Designing an antibody Fv against a Flavobacteriaceae surface-adhesin protein E-like domain-containing protein

Target sequence: MKYLIILFFAFYLNANSQTSDWKLLNENEEYKLFTRDHSDKAAWYKIEYKKIKVNETIFGNKQKIKKILILHKFDCENKMIGTLAEISYDENGDTIDSNDYGKYADLENVIPDSLGEMILFKFCN

Starting Fv, with VH and VL each numbered sequentially: VH: EVQLVESGGGLVQPGGSLRLSCAASGFYLNYYFMHWVRQAPGKGLEWVAYIYPKSGETYYADSVKGRFTISADTSKNTAYLQMNSLRAEDTAVYYCARRPPYRIINFEYYLYFLYWGQGTLVTVSS VL: DIQMTQSPSSLSASVGDRVTITCRASQSIDDYLAWYQQKPGKAPKLLIYSASYLESGVPSRFSGSRSGTDFTLTISSLQPEDFATYYCQQYYSKSSTFGQGTKVEIK

This is the structural model for those sequences.
């Protein structure tokens, strides 16, 4: 059980910890957004907050997030995006939370003028 | 490809017990809120309970609190509803339902039910 | 609990008619409202989420709107496959609640 979870995290940690071809995709006053290739239908995204982002979970817990790593899949024909995995990190680089949704993760319509729409547009064009 | 298959429904006397199962495929149950929603014959929909298996968080409708227990076995990718002290008003088709994935970043919170099982009938009658 | 008052409880309509169904929330729920279609013997099917967003694969004749705590589902030109029961659902709170349903029947 624990070793299977470590294998998934080790894969995602390797994608995060390696100095590979991260490309700056967007930047604003709050964060830098990077992308990295994965496959013809999926890509990695990294959000690096310039200041700690305080996030309140639905359980009422507050999390101090410095960085988020996301694996997205795309359906360019139907203009849909899905989330295969998400990992959040604190200021010290320690994992706060992580979800592995699997290869069958839901496809969702992008919300107009959202980060997801911009990501979809840049991936599919 | 996402499928939810309920089972365990049947006829039971008042005061009896029954356990419903919701077998999931096409996703890893651990990372999704799983819900039970019921519908009495000829009536509308009533939310019953949810579980988020990763955290173990559960929540129950007042009408079933203390009598029903929702649980999950992630190794079998299956959610359960243990129903005790059953009453006539518990007679319904019981659906399991799944919402869009809970995101760990502060994105929009989606508690609507995207996928539903076929339902399993529970009849509480003497 | 947040009450969802849905009206009408039933209506009769012909193919091609414009149909309007309303739900009123007992308190503010922002846009956290969904609409479902249910045919006899079948599970509900999601039509609209976030009050006005059409789910993938749902025909464009379906639309949703909000004015305060009043929510409307509109079918612009009713088709034979649209005869069903429709439910609204608030998902603003942990204990989600549904409207009572609106049965759309052939006139």
């Amino acid at each position: 059980m624990k070793y299977l979870i470590i294998l998934f995290f080790a894969f995602y940690l390797n994608a995060n910890s390696q100095t590979s071809d991260w490309k700056l995709l967007n930047e604003n006053e709050e964060y830098k957004l990077f992308t990295r290739d994965h496959s013809d239908k999926a890509a990695w995204y990294k959000i690096e907050y310039k200041k700690i982002k305080v996030n309140e979970t639905i359980f009422g817990n507050k999390q101090k997030i410095k960085k988020i790593l996301i694996l997205h899949k795309f359906d360019c024909e139907n203009k849909m995006i899905g989330t295969l995995a998400e990992i959040s990190y604190d200021e010290n680089g320690d994992t706060i939370d992580s979800n592995d949704y699997g290869k069958y993760a839901d496809l969702e319509n992008v919300i107009p003028d959202s980060l997801g729409e911009m990501i979809l547009f840049k991936f599919c064009n | 490809e996402v499928q939810l298959v309920e089972s365990g429904g049947g006829l039971v006397q008042p005061g009896g017990s029954l356990r419903l199962s919701c077998a999931a495929s096409g996703f890893y149950l651990n990372y999704y809120f799983m819900h039970w929603v019921r519908q009495a014959p000829g009536k509308g929909l009533e939310w019953v309970a949810y579980i988020y298996p990763k955290s173990g968080e559960t929540y129950y409708a007042d009408s079933v609190k203390g009598r029903f227990t929702i649980s999950a076995d992630t190794s079998k990718n299956t959610a359960y509803l243990q129903m005790n002290s059953l009453r006539a008003e518990d007679t319904a088709v019981y659906y399991c339902a799944r919402r869009p994935p809970y995101r760990i970043i502060n994105f929009e919170y989606y508690l609507y039910f995207l996928y539903w099982g076929q339902g399993t009938l529970v009849t509480v009658s003497s | 609990d947040i009450q969802m008052t849905q009206s009408p409880s039933s209506l009769s309509a012909s193919v091609g008619d414009r149909v309007t169904i309303t739900c009123r929330a007992s308190q503010s729920i922002d846009d956290y409202l969904a609409w479902y279609q249910q045919k006899p013997g079948k599970a509900p099917k999601l039509l609209i989420y976030s009050a006005s967003y059409l789910e993938s694969g749902v025909p464009s004749r379906f639309s949703g709107s909000r004015s305060g705590t009043d929510f409307t589902l509109t079918i612009s030109s009713l088709q034979p496959e649209d005869f069903a029961t429709y439910y609204c659902q608030q998902y603003y709170s942990k204990s989600s609640t549904f409207g009572q349903g609106t049965k759309v029947e052939i006139k």

All structures and binding effects described here come from computation, not from laboratory measurement.

Step 1. The substitutions are VH Tyr32 to Met, Arg103 to Glu and Phe107 to Ile. Tyr32 grazes target Tyr101 and Ala105, Arg103 hydrogen-bonds to target Thr83 and forms a salt bridge with Glu86, and Phe107 has no steady contact. Together they severely compromise predicted affinity, and the starting design remains the parent sequence. No reliable pose emerges. Placing a negative charge beside target Glu86 is a plausible cause, though it is not tested alone.

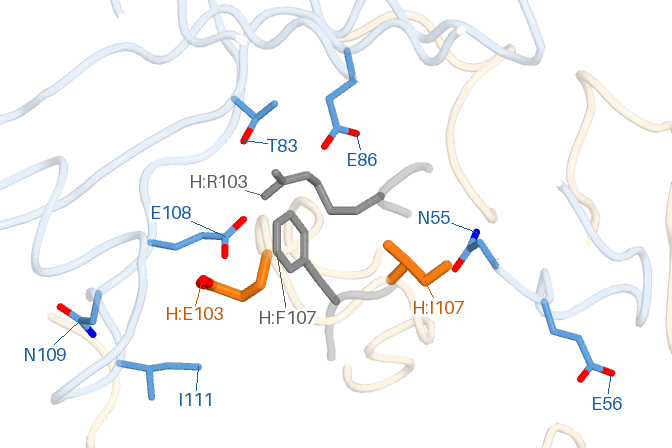
VH Arg103 to Glu and Phe107 to Ile, overlaid on the parent pose near target Asn55, Thr83 and Glu86, with old side chains gray, new ones orange and target residues blue. Each close-up shows one of several predicted models, with close polar atoms joined by dashes; a bond that most other predictions lack is treated as absent in the text.

Step 2. VH Tyr28, which brushes target Tyr101 and Gly102, becomes Thr, and VH Pro101, which rests against target Tyr101 and Asp106, becomes Arg. On this prediction, binding would be weaker, so neither is kept. The variant cannot be placed with confidence. Proline may hold CDR-H3 in a shape that flexible arginine does not maintain.

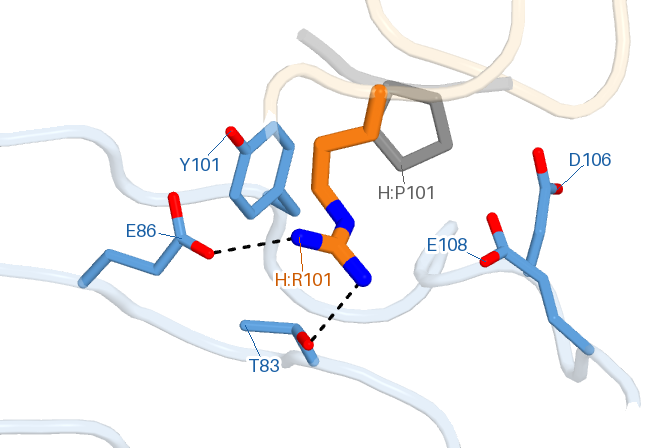
VH Pro101 to Arg, with target Tyr101 and Asp106.

Step 3. VH Ser55 changes to Arg and Ile104 to Pro. Ser55 lightly touches target Phe59, while Ile104 lies against target Glu86, Ile87, Asp97 and Asn99 and makes a backbone hydrogen bond to Glu86. Versus the parent sequence, the variant is predicted to bind far worse and is discarded. Its pose is uncertain. Proline lacks an amide hydrogen and restricts the backbone, so it may pair poorly with this target strand.

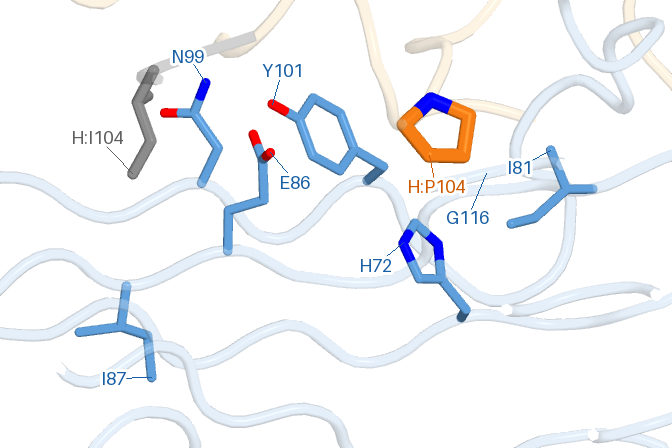
VH Ile104 to Pro, overlaid on the parent pose near target Glu86, Ile87 and Asn99.

Step 4. VH Asn30 becomes Tyr and Leu111 becomes Phe; neither original residue has a steady target contact. The pair is a predicted gain for binding and enters the parent sequence. Phe111 just reaches target Ile58, while Tyr30 makes no lasting contact. Elsewhere, VH Phe107 meets target Asn55, and VH Tyr52 loses its hydrogen bond to target Asn99. These small shifts do not clearly explain the gain.

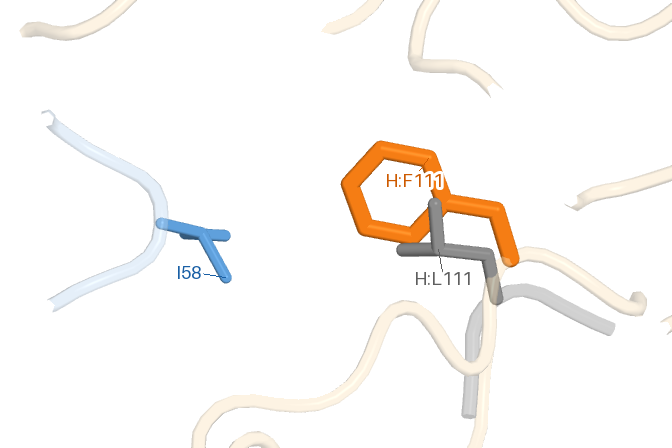
VH Leu111 to Phe, with target Ile58.

Step 5. The substitutions are VH Tyr102 to Arg, Ile104 to Ala and Leu114 to Phe. Tyr102 contacts target Ile58 and bonds through its backbone to target Tyr101. Ile104 bonds to target Glu86 and covers Ile87 and Asp97, and Leu114 skims target Asp106. The prediction flags a possible large affinity loss, and the parent sequence stands. No dependable pose is found. Alanine, like proline before it, probably cannot replace the packing of isoleucine, although the other substitutions may contribute.

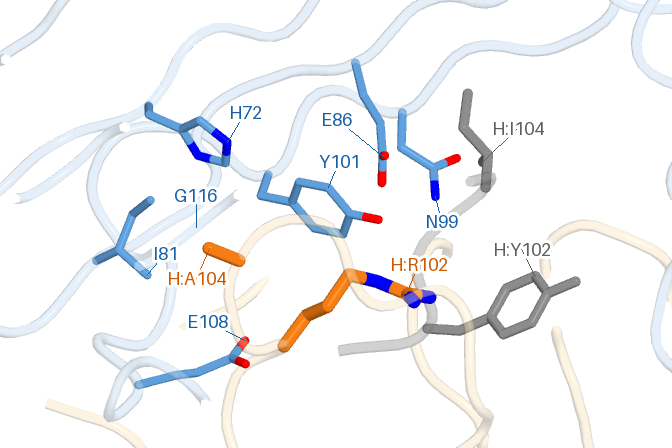
VH Ile104 to Ala and Tyr102 to Arg, overlaid on the parent pose near target Glu86, Asn99 and Tyr101.

Step 6. VH Phe33, which sits against target Ile58 and Phe59, becomes Trp, and VH Tyr52, also against Phe59, becomes Ile. These substitutions sharply reduce predicted affinity and are dropped. The binding geometry is unresolved. The hydrophobic target loop may need a particular fit, which a larger ring at one position and no ring at the other could spoil.

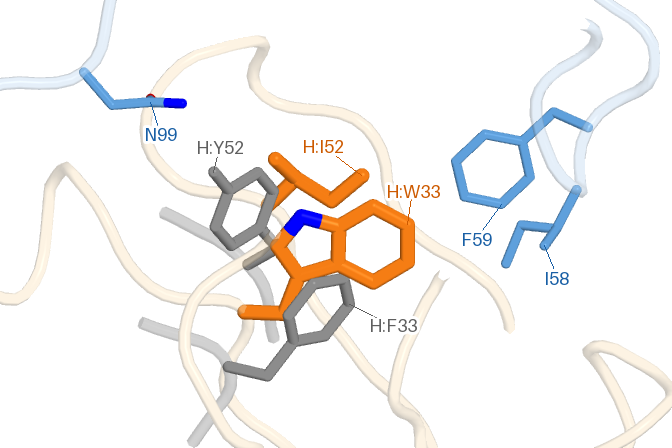
VH Phe33 to Trp and Tyr52 to Ile, with target Ile58, Phe59 and Asn99.

Step 7. VH Phe27 changes to Leu, VH Tyr109 to Phe and VL Ser56 to Arg. Phe27 grazes target Tyr104, Tyr109 leans on target Ile58, and Ser56 grazes target Asn109. Binding is expected to weaken, so the parent sequence is retained. Leu27 and Phe109 keep the old contacts, and Arg56 reaches target Met80. VH Ile104 adds target Ser98, while VH Arg103 loses its packing against target Glu86. The contacts offer no clear cause.

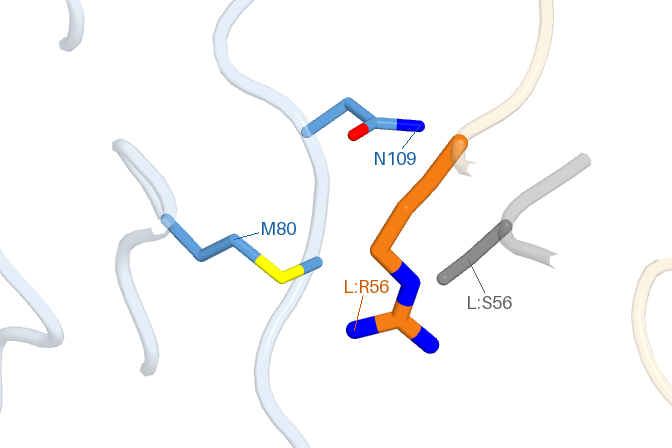
VL Ser56 to Arg, with target Met80 and Asn109.

Step 8. VH Tyr28, now against target Tyr101, becomes Phe, and VH Tyr31, which spans target Asn99, Asp100 and Tyr101, becomes His. Compared with the parent sequence, this variant binds far worse in the model and is set aside. No convincing pose remains. The smaller, more polar histidine may cover this stretch poorly, but the hydroxyl lost at position 28 could also matter.

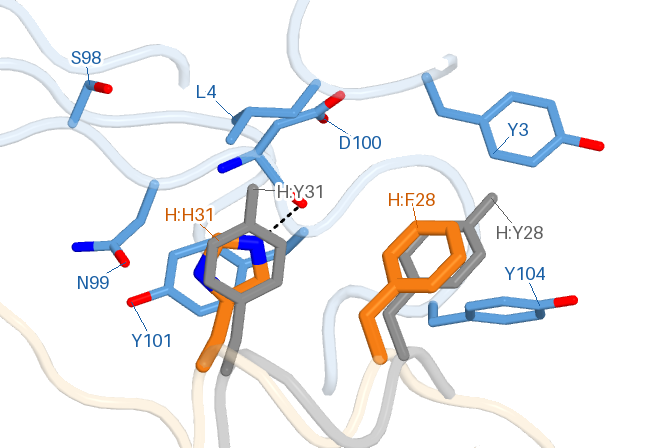
VH Tyr31 to His and Tyr28 to Phe, with target Asn99, Asp100 and Tyr101.

Step 9. VH Glu57, which lies against target Phe59, changes to Asn. This is a predicted loss for binding and is not adopted. Asn57 still meets Phe59, but contacts shift in CDR-H3: VH Ile105 gains target Ile47 and VH Tyr109 gains Thr57, while VH Tyr102 loses Ile58 and VH Arg103 loses packing on Glu86. The loss may reflect this rearrangement more than the local contact.

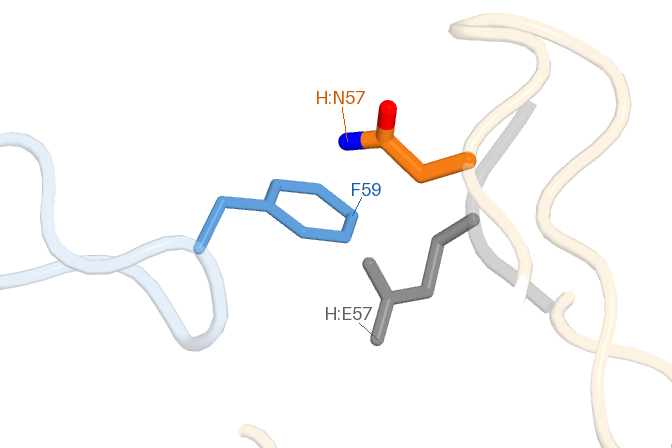
VH Glu57 to Asn, with target Phe59.

Step 10. VH Glu57 to Asn is combined with VH Ile105 to Tyr and Asn106 to Asp. Glu57 contacts target Phe59, Ile105 contacts target Ile68 and Ile70, and Asn106 has no steady partner. The model points to a possible affinity gain, and all three join the parent sequence. Tyr105 packs among target Ile47, Ile70, His72, Leu115 and Ile119 and hydrogen-bonds to His72. Asn57 stays on Phe59, Asp106 makes no steady contact, and VH Arg103 gains a salt bridge to target Glu108. Since Asn57 alone is unfavorable, the benefit presumably requires one or both of the other substitutions. Tyrosine is the likelier source, as its ring suits a hydrophobic pocket and its hydroxyl suits the histidine.

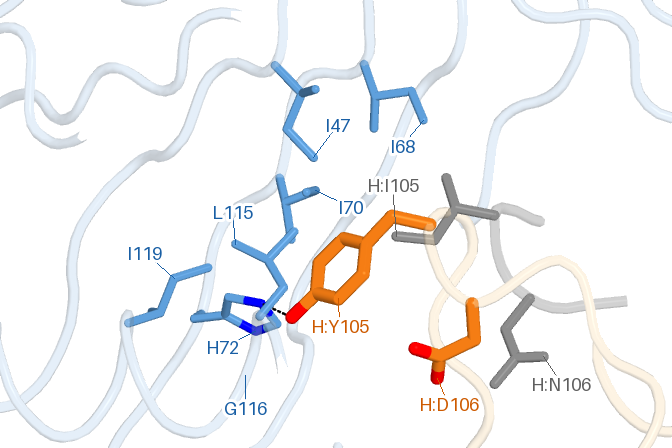
VH Ile105 to Tyr and Asn106 to Asp, with target Ile47, Ile70, His72, Leu115 and Ile119.

Step 11. The substitutions are VH Tyr50 to Arg, Phe107 to Asn and Tyr109 to Arg. Tyr50 brushes target Ile58, Phe107 nestles against target Tyr49, Lys53, Asn55 and Ile65, and Tyr109 covers target Thr57 and Ile58. The set greatly compromises computed affinity and is rejected. Asn107 retains only Asn55, Arg109 only Ile58, and Arg50 still brushes Ile58, which loses its contact with VL Lys94. Replacing three aromatic rings with polar groups probably sacrifices hydrophobic packing.

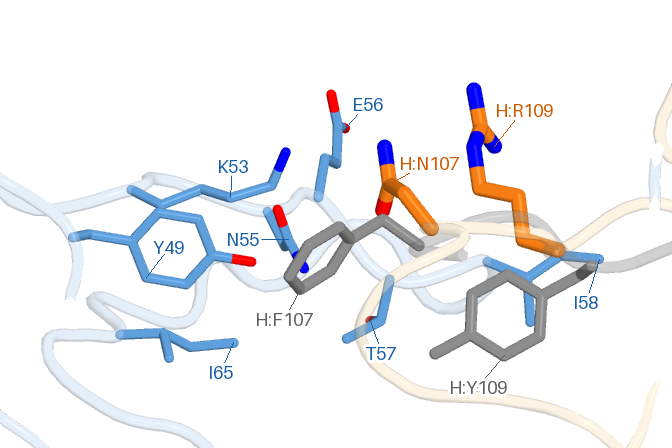
VH Phe107 to Asn and Tyr109 to Arg, with target Tyr49, Lys53, Asn55, Ile58 and Ile65.

Step 12. VH Arg103, which contacts target His72 and forms a salt bridge with Glu108, becomes Ser. VL Ser96, with no steady contact, becomes Thr. On this prediction, the pair would weaken binding, so the parent sequence is unchanged. Ser103 only skims target Ile70, His72, Thr83 and Glu86, and Thr96 finds no partner. VH Tyr109 gains a hydrogen bond to the target Ile58 backbone, but VH Phe107 loses target Tyr49. As in step 1, this acidic region appears to prefer a long, positive side chain.

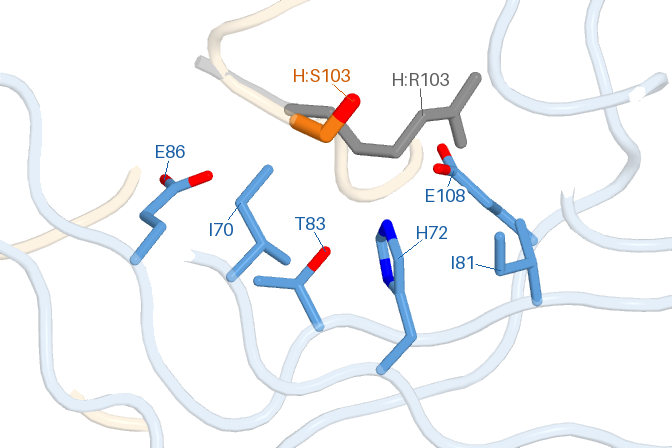
VH Arg103 to Ser, with target His72, Thr83, Glu86 and Glu108.

Step 13. VH Arg99 changes to Gln, VL Asp30 to Ser and VL Glu55 to Lys. None of the original residues steadily touches the target. Relative to the parent sequence, the variant is predicted to bind better and replaces it. Of the new residues, only Lys55 reaches the target, grazing Asn109, to which VL Ser56 now makes a backbone hydrogen bond. VH Ser55 and Pro101 regain contacts with target Phe59 and Tyr101, respectively, although the salt bridge from VH Arg103 to target Glu108 disappears. A more positive VL may suit the nearby acidic target loop, but no substitution is isolated.

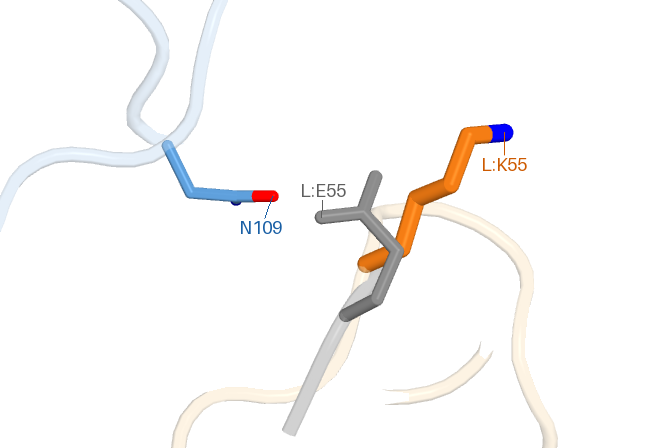
VL Glu55 to Lys, with target Asn109.

Step 14. VH Tyr102, whose backbone bonds to target Tyr101, and VH Tyr109, which rests on target Ile58, both become Phe. The pair is a computed loss for binding and is not carried forward. Both contacts persist, and VH Arg103 recovers its salt bridge to target Glu108, so the contacts do not explain the result. Step 7 also removes the Tyr109 hydroxyl, hinting that this group is useful.

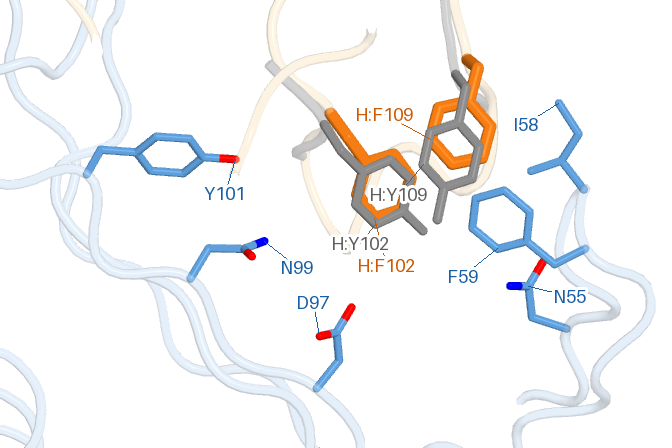
VH Tyr102 to Phe and Tyr109 to Phe, with target Ile58 and Tyr101.

Step 15. VH Gly26, in slight contact with target Tyr104, becomes Pro. The prediction signals a possible affinity gain, and the substitution is kept. Pro26 now packs against Tyr104. Its ring probably supplies a nonpolar surface that glycine lacks, and it may also stiffen the start of CDR-H1.

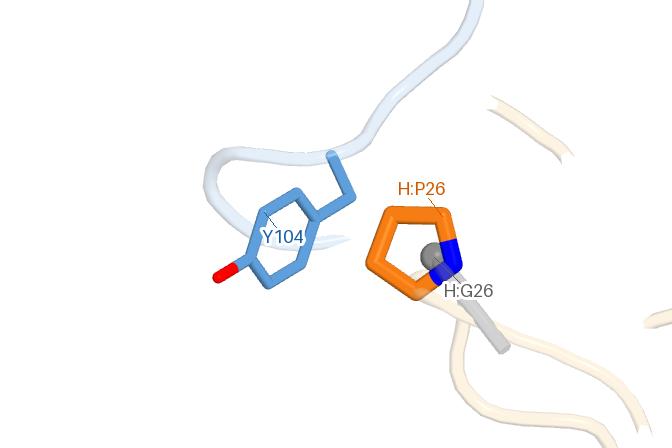
VH Gly26 to Pro, with target Tyr104.

The design from step 15 is the best overall, with a confidently modelled interface and far better predicted binding than the start. It carries VH Pro26, Tyr30, Asn57, Gln99, Tyr105, Asp106 and Phe111, together with VL Ser30 and Lys55.

Final sequence: VH: EVQLVESGGGLVQPGGSLRLSCAASPFYLYYYFMHWVRQAPGKGLEWVAYIYPKSGNTYYADSVKGRFTISADTSKNTAYLQMNSLRAEDTAVYYCARQPPYRIYDFEYYFYFLYWGQGTLVTVSS VL: DIQMTQSPSSLSASVGDRVTITCRASQSISDYLAWYQQKPGKAPKLLIYSASYLKSGVPSRFSGSRSGTDFTLTISSLQPEDFATYYCQQYYSKSSTFGQGTKVEIK

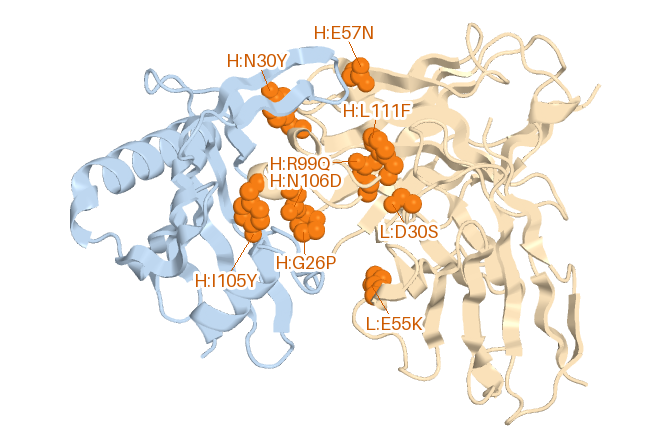
The final complex, with the target pale blue, the Fv pale orange and side chains that differ from the start as orange spheres.

The predictions favor an interface led by CDR-H3. VH position 103 prefers arginine near target Thr83 and Glu86, and position 104 prefers isoleucine, with its backbone bonded to Glu86. Tyrosine at VH 105 fills the hydrophobic pocket by target His72, and phenylalanine at VH 107 covers target Tyr49 and Ile65. Around this core, the favored design places aromatic VH residues 33, 52, 109 and 111 against target Ile58 and Phe59, VH Tyr31 along target Asn99 to Tyr101, and VH Pro26 against target Tyr104. VH Lys54 and Arg98 pair with target Asp97 and Asp106 but are never varied.

The predictions disfavor acidic or short side chains at VH 103, proline or alanine at VH 104, arginine at VH 101, and resizing the interface aromatics or replacing them with polar groups. Even tyrosine to phenylalanine deserves caution. Most of these preferences come from combined substitutions, so they are firmer for each group than for any single position.